Fitting an antibody to a histidine kinase/HSP90-like ATPase domain

A surface that mixes hydrophobic side chains with charged ones poses a chemical problem: a binder must cover the nonpolar parts without stranding the charges, which give up water reluctantly. The target here, a histidine kinase/HSP90-like ATPase domain-containing protein from Helcococcus, presented such a surface, mostly on helices. The binder was an antibody Fv, numbered sequentially along each chain. All structures and effects on binding were computed, and none was measured.

Target sequence: MDNIKIDLPSNPQYLQMLRLSTASIANKVGFDIDKVEDVKVVVSEIFTYLLPDNDRILVNFDLSEKGLSICFVRNKIEKEEGLNDANFEIKKQILLYLSDDLQLEDEKITVIINKE

Starting design: VH: EVQLVESGGGLVQPGGSLRLSCAASGFTSSFKGMHWVRQAPGKGLEWVASIISRNRKTYYADSVKGRFTISADTSKNTAYLQMNSLRAEDTAVYYCARVVIYEGGTVTLEYWGQGTLVTVSS VL: DIQMTQSPSSLSASVGDRVTITCRASQSVYYTLAWYQQKPGKAPKLLIYSASSLGSGVPSRFSGSRSGTDFTLTISSLQPEDFATYYCQQSLNLPFTFGQGTKVEIK

Folding the sequences together gives this model.
């Protein structure tokens, strides 16, 4: 099982580099074209969610024969009821269609995407 | 070019069963989610059921829970709605609607079939 | 469940008029709001997604906006082909719920 870590400044200019890295990793795992696009969307939605409230974003990819586990390390400051709550709930709905499991913890967000 | 076609509607007595099909054609990829939405004569739109292709999780409106079953055959790019224990209030045009996911946006019911009429009467 | 209340239930307007339809959510749905057009005997057609984004092939005379839990569909200059019923729909939580519809009739 390979582990790949990508540590980025929390800045939107790095989103495309993360997407390209994600596509390469998903290809290595053996995802088909549609699933590679799904993984890229998943990574984009979580990265953009984390941008406002973090200095750095650490992304851990765990590769296996079953698929991919992607863990985002976060510092989250709960904002007043409103935009941030809605933004995550909306992204959670998207993730429901594109992933097999979503695990939310105080310091990390983990998404499981299986090949099959 | 892209098309959703519902079939399987008809006249049925209360307590009867029907199976609706929603066949997709012209799409370049398999559907990620499919929903059934119905419209009683002269009434508005009502969500009925949904299925997520990836994990086959299903969701139902309270009005149909326990009586209707949504399923999918991704190899045929087709979704189904098995309707059991039909009641007069189930009389409606049944539409299938295909999910599109917009990056940075929302889960959207973008493509709709033309509907199939289900009439439940004695 | 999240209730969507549309107003008005119906309206009559002339070609060229500016038409405004409102939809109020019973709780915040943020921008997870779509607008659909339905002509008699036809399936609903997506007009607006994410509160304000124009659907594919939809004329620019259609626009959507949000203020809190209030959403507005605007037709800047009504055309003869815009005679239809319009529905809003929230997609924050299942069950997805629709407004009761607004019928637009041409005078």
């Amino acid at each position: 099982m390979d582990n790949i870590k990508i540590d980025l400044p929390s800045n939107p200019q790095y989103l495309q580099m993360l997407r390209l890295s994600t596509a390469s990793i998903a290809n290595k795992v053996g995802f088909d074209i549609d699933k590679v696009e799904d993984v890229k969307v998943v990574v984009s939605e979580i990265f953009t969610y984390l941008l406002p409230d973090n200095d750095r974003i650490l992304v851990n990819f765990d590769l296996s024969e079953k698929g991919l586990s992607i863990c985002f390390v976060r510092n989250k400051i709960e904002k007043e009821e409103g935009l941030n709550d809605a933004n995550f709930e909306i992204k959670k709905q998207i993730l429901l269609y594109l992933s097999d499991d979503l695990q939310l913890e105080d310091e990390k967000i983990t998404v499981i995407i299986n090949k099959e | 070019e892209v098309q959703l076609v519902e079939s399987g509607g008809g006249l049925v007595q209360p307590g009867g069963s029907l199976r609706l099909s929603c066949a997709a054609s012209g799409f370049t990829s398999s559907f990620k989610g499919m929903h059934w939405v119905r419209q009683a004569p002269g009434k508005g739109l009502e969500w009925v059921a949904s299925i997520i292709s990836r994990n086959r999780k299903t969701y139902y409106a309270d009005s149909v829970k326990g009586r209707f079953t949504i399923s999918a055959d991704t190899s045929k790019n087709t979704a189904y709605l098995q309707m059991n224990s039909l009641r007069a209030e189930d009389t409606a045009v049944y539409y299938c609607a295909r999910v599109v996911i917009y990056e940075g946006g929302t889960v959207t019911l973008e493509y709709w079939g033309q509907g199939t009429l289900v009439t439940v009467s004695s | 469940d999240i209730q969507m209340t549309q107003s008005p239930s119906s309206l009559s307007a002339s070609v060229g008029d500016r038409v405004t339809i409102t939809c109020r959510a019973s709780q915040s749905v943020y921008y997870t709001l779509a607008w659909y057009q339905q002509k008699p005997g036809k399936a609903p057609k997506l007009l607006i997604y994410s509160a304000s984004s124009l659907g594919s092939g939809v004329p620019s005379r259609f626009s959507g906006s949000r203020s809190g839990t209030d959403f507005t569909l605007t037709i800047s200059s009504l055309q003869p082909e815009d005679f239809a019923t319009y529905y809003c729909q929230q997609s924050l939580n299942l069950p997805f719920t629709f407004g009761q519809g607004t019928k637009v009739e041409i005078k």

The first design was VH Arg54Lys/Glu103Asp. Arg54, in CDR-H2, had formed salt bridges with target Asp38 and Asp100 and hydrogen bonds to the backbone of Leu98 and Asn114. Glu103, in CDR-H3, had paired with target Arg19, hydrogen-bonded to Ser44 and rested against Val41, near the like charge of Glu45. The design came out far behind the start in the prediction, and could not be placed reliably on the target. Both charges were preserved, so reach or hydrogen-bond geometry probably mattered, at one position or both.

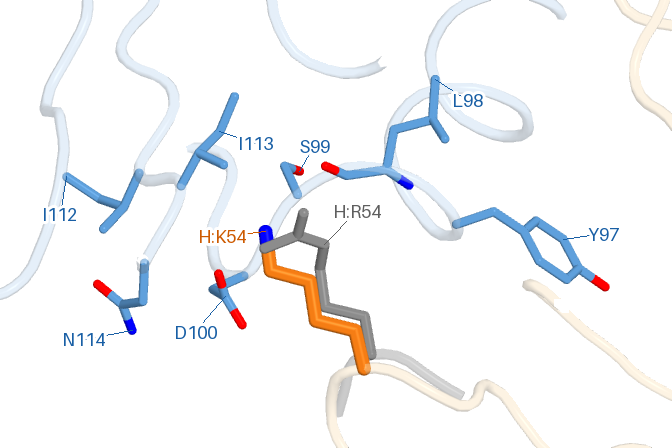
VH Arg54Lys overlaid on the earlier pose near target Leu98, Asp100 and Asn114, with the old side chain gray, the new one orange and the target blue. Each close-up shows one of several predicted models, with close polar atoms joined by dashes; some don't hold up in repeat predictions, and the text doesn't count them.

VH Glu103Lys reversed the charge that faced target Arg19. It was expected to reduce affinity. The lysine found no stable partner, even with target Glu45 nearby, which suggested that the interactions with Arg19 and Ser44 were worth more than relief from that acidic neighbor.

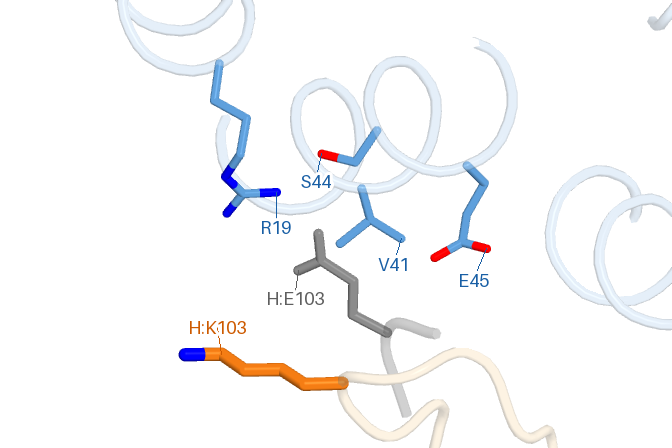
VH Glu103Lys with target Arg19, Val41, Ser44 and Glu45.

In VH Ser29Glu/Ile52Val, the original serine had grazed target Asp34, while the isoleucine had lain against Leu96 and Tyr97. The design was level with the start by the score and was not adopted. Valine kept both hydrophobic partners, and glutamate touched Asp34 despite their like charges. Either both substitutions were mild or their effects canceled.

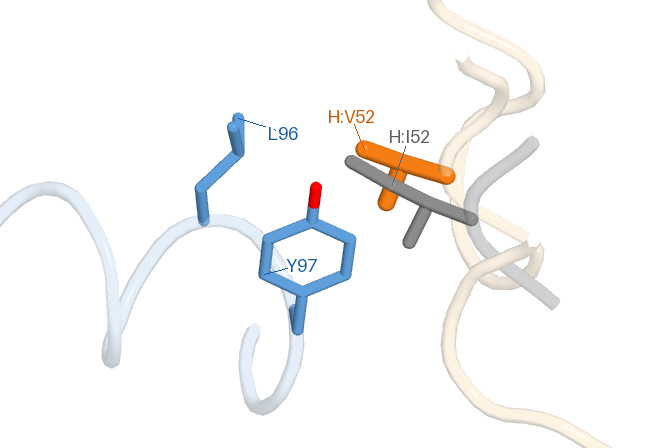
VH Ile52Val with target Leu96 and Tyr97.

VH Gly104Tyr put a ring on a CDR-H3 residue whose backbone had hydrogen-bonded to target Glu45. Predicted affinity hardly moved. The bond survived, as it needed no side chain, and new packing against target Ser44 and Thr48 apparently added little.

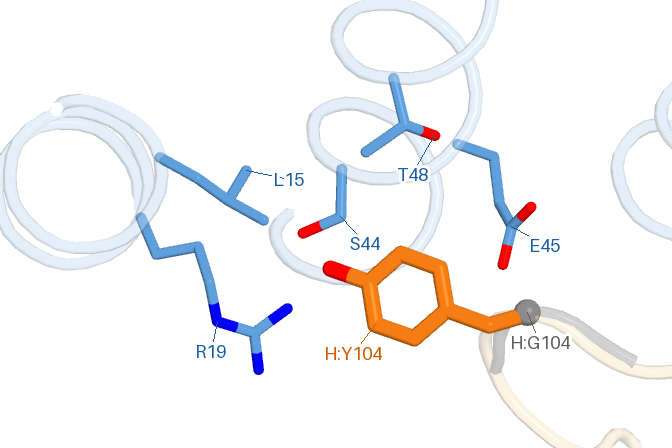
VH Gly104Tyr with target Ser44, Glu45 and Thr48.

VH His35Asn replaced a CDR-H1 residue that had hydrogen-bonded to target Tyr97. The prediction was essentially unchanged. Asparagine made no lasting contact, so this bond seemed dispensable, perhaps because it only replaced one to water.

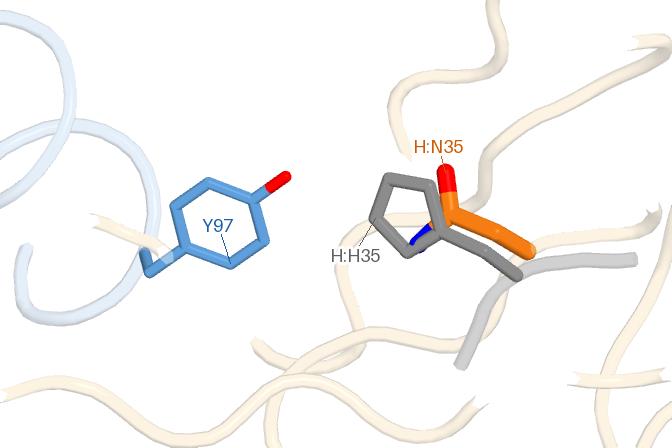
VH His35Asn with target Tyr97.

VL Tyr30Ile altered a CDR-L1 residue that had leaned on target Ala86 and Ile90. It too tied by the score, leaving the start as the best design so far. Isoleucine covered the same residues and Asn87, suggesting that nonpolar bulk sufficed without a ring or hydroxyl.

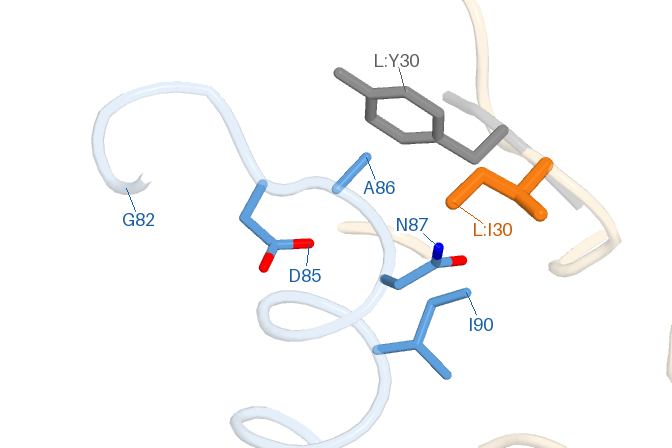
VL Tyr30Ile with target Ala86, Asn87 and Ile90.

VH Ile52Leu moved the branch point of the side chain lying on target Leu96 and Tyr97. This was expected to enhance affinity, and it became the best design so far. Leucine had the same partners, but nearby VH Asn55 gained hydrogen bonds to the backbone of target Leu96 and Ser99, while VH Arg54 approached the like charge of Lys35. Unlike isoleucine and valine, leucine is unbranched at the beta carbon, which may have let the loop settle differently.

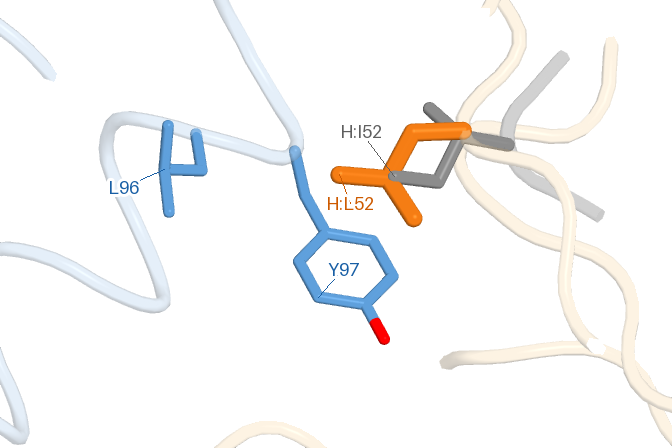
VH Ile52Leu with target Leu96 and Tyr97.

With Leu52 carried forward, VL Tyr30Phe/Tyr31Gly changed two tyrosines that had both touched target Ile90, the first also reaching Ala86. The pair came out behind in the prediction. Phenylalanine retained its contacts, whereas glycine held none. Lost cover over Ile90 or a looser loop was a plausible cause, although the glycine was never tested alone.

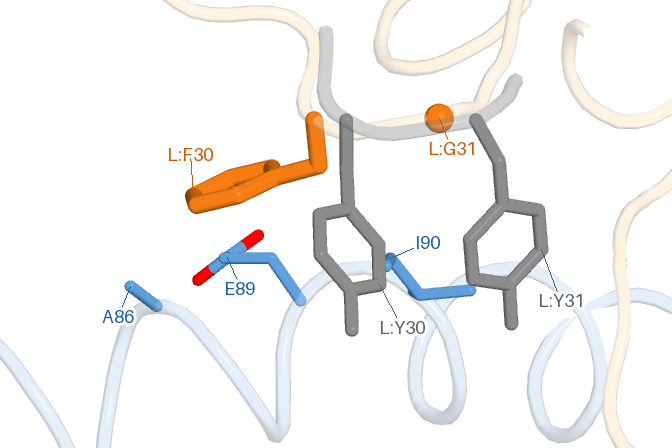
VL Tyr30Phe/Tyr31Gly with target Ala86, Glu89 and Ile90.

VH Arg54Tyr/Val107Asn replaced the arginine bound to target Asp100 and the backbone of Leu98 and Asn114, along with a CDR-H3 valine nestled against Gln93, Ile94 and Tyr97. By the score it was greatly inferior to the best design so far, and no dependable binding geometry emerged. Tyrosine cannot form a salt bridge, and asparagine suits a hydrophobic patch poorly, so either could have been responsible.

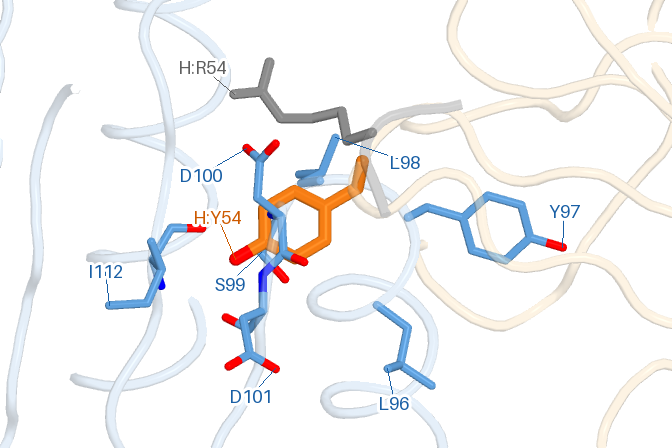
VH Arg54Tyr overlaid on the earlier pose near target Leu98, Ser99 and Asp100.

VH Asn55Ser shortened the CDR-H2 residue that had hydrogen-bonded to the backbone of target Leu96 and Ser99 and touched Asp100. It came out ahead in the prediction and was kept alongside Leu52. Serine lost those bonds and only brushed Ser99 and Asp100, so the contacts did not explain the gain. It also cast doubt on those bonds as the source of leucine's advantage.

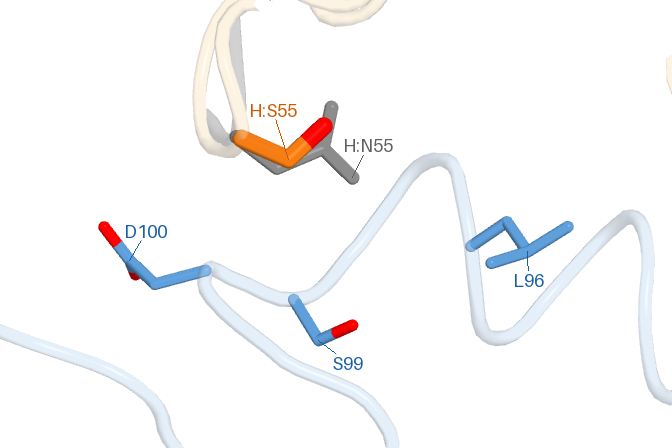
VH Asn55Ser with target Leu96, Ser99 and Asp100.

VH His35Phe/Glu103Val put nonpolar side chains in place of the hydrogen-bond partner of target Tyr97 and the salt-bridge partner of Arg19. The pair was expected to reduce affinity sharply. Phenylalanine packed against Tyr97, but valine had no persistent contact; VH Gly104 also lost its bond to target Glu45, and VH Val107 its contact with Ile94. Losing the glutamate may have unseated CDR-H3, in keeping with the lysine result, though phenylalanine could have contributed.

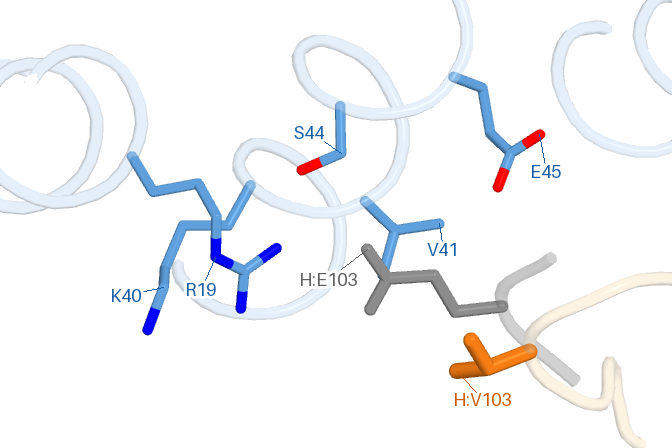
VH Glu103Val with target Arg19, Val41, Ser44 and Glu45.

VH Ser29Thr added a methyl group to a CDR-H1 residue that by then rested on target Asp34. It made no appreciable difference to predicted affinity. Threonine kept the same contact, consistent with a tolerant position at the rim.

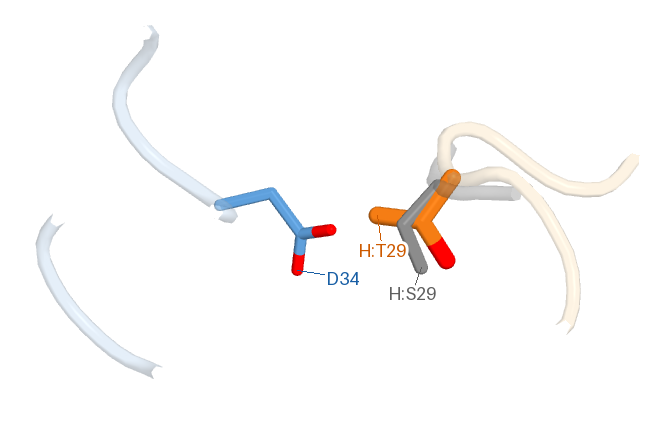
VH Ser29Thr with target Asp34.

VH Gly104Ser/VL Phe96Tyr changed the residue whose backbone bound target Glu45 and a CDR-L3 ring that had only skimmed Tyr97. The design drew even with the best design so far. Serine preserved the backbone bond, and the added tyrosine hydroxyl bonded to target Tyr97, perhaps only repaying the cost of shedding water.

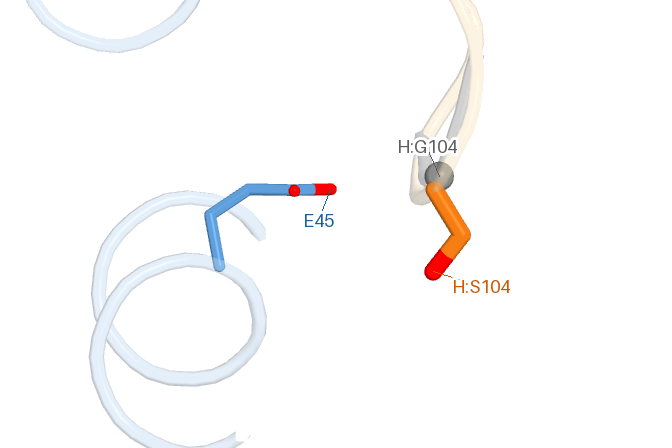
VH Gly104Ser with target Glu45.

VH Val107Pro/VL Phe96Tyr combined that same ring substitution with a change to the valine against target Gln93, Ile94 and Tyr97. Again the prediction showed no real change, and neither substitution was kept. The new bond to Tyr97 reappeared, and proline held all the valine's partners, presumably because it too is compact and nonpolar.

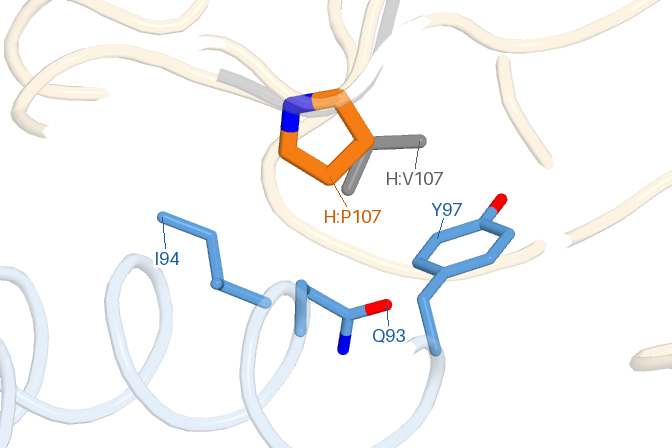
VH Val107Pro with target Gln93, Ile94 and Tyr97.

In VH Thr106Gly/VL Ser91Glu, the CDR-H3 threonine had lacked a stable target contact, and the CDR-L3 serine had just reached target Gln93. Superior by the score, this became the best design so far, with both substitutions retained. Glycine lightly touched target Ile90 and Ile94, while glutamate had no regular partner on the target. These sparse contacts did not account for the gain, and neither substitution could be credited alone.

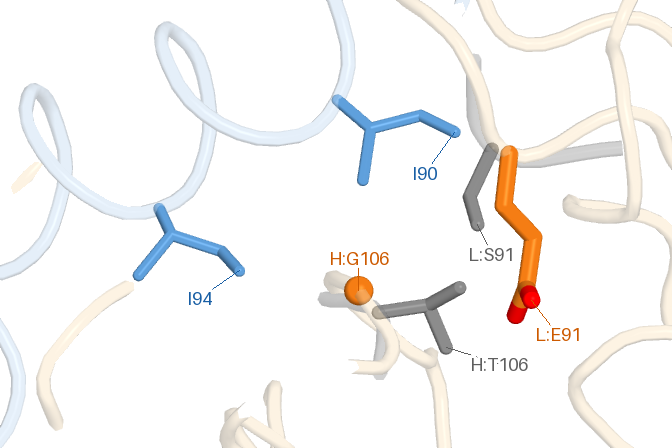
VH Thr106Gly/VL Ser91Glu with target Ile90 and Ile94.

VH Gly33His introduced a side chain where CDR-H1 had made only glancing contact with target Tyr97. It fell far behind in the prediction. Histidine packed on Tyr97 and hydrogen-bonded to its backbone, but neighboring VH Lys32 lost contact with target Leu98. The ring probably crowded the site or distorted the loop.

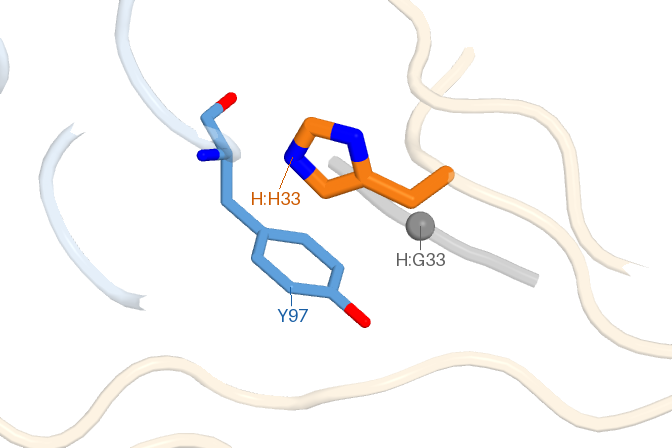
VH Gly33His with target Tyr97.

The best design overall carried VH Ile52Leu/Asn55Ser/Thr106Gly and VL Ser91Glu. It was far superior to the start by the score, with a confidently modelled interface.

Final design: VH: EVQLVESGGGLVQPGGSLRLSCAASGFTSSFKGMHWVRQAPGKGLEWVASILSRSRKTYYADSVKGRFTISADTSKNTAYLQMNSLRAEDTAVYYCARVVIYEGGGVTLEYWGQGTLVTVSS VL: DIQMTQSPSSLSASVGDRVTITCRASQSVYYTLAWYQQKPGKAPKLLIYSASSLGSGVPSRFSGSRSGTDFTLTISSLQPEDFATYYCQQELNLPFTFGQGTKVEIK

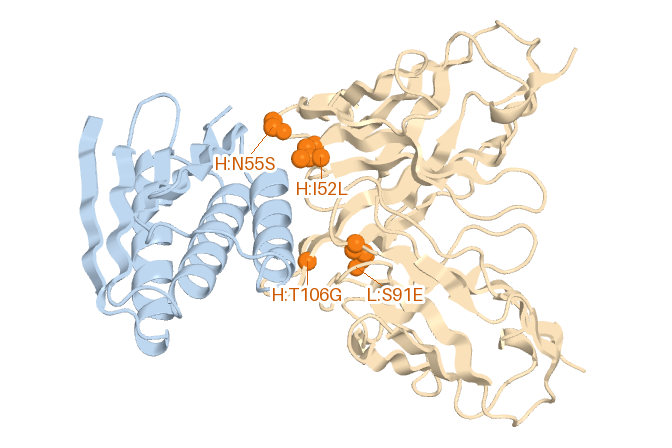
The whole final complex, with the target pale blue, the binder pale orange and side chains that differ from the start as orange spheres.

The predictions favored nonpolar cover over target Ile90, Ile94, Leu96, Tyr97 and Leu98. VH Leu52, Val99, Ile101 and a compact residue at 107 supplied much of it, while VL Tyr31, Thr32 and a bulky residue at 30 covered Ile90. Around this patch, VH Glu103 paired with target Arg19, VH Arg54 with Asp100, and VH Lys32 with Asp34 and Asp38. Every design that replaced Glu103 or Arg54 fell behind, though only Glu103 was changed alone, and Lys32 went untested.

The predictions also favored serine over asparagine at VH 55, and VH Gly106 together with VL Glu91, while tolerating the substitutions tried at VH 29 and 104. They argued against a bulky side chain at VH 33 and, less certainly, against stripping the ring from VL 31. Extra hydrogen bonds to target Tyr97 brought no predicted gain, so preserving the charge pairs and refining the hydrophobic fit appeared to be the better course.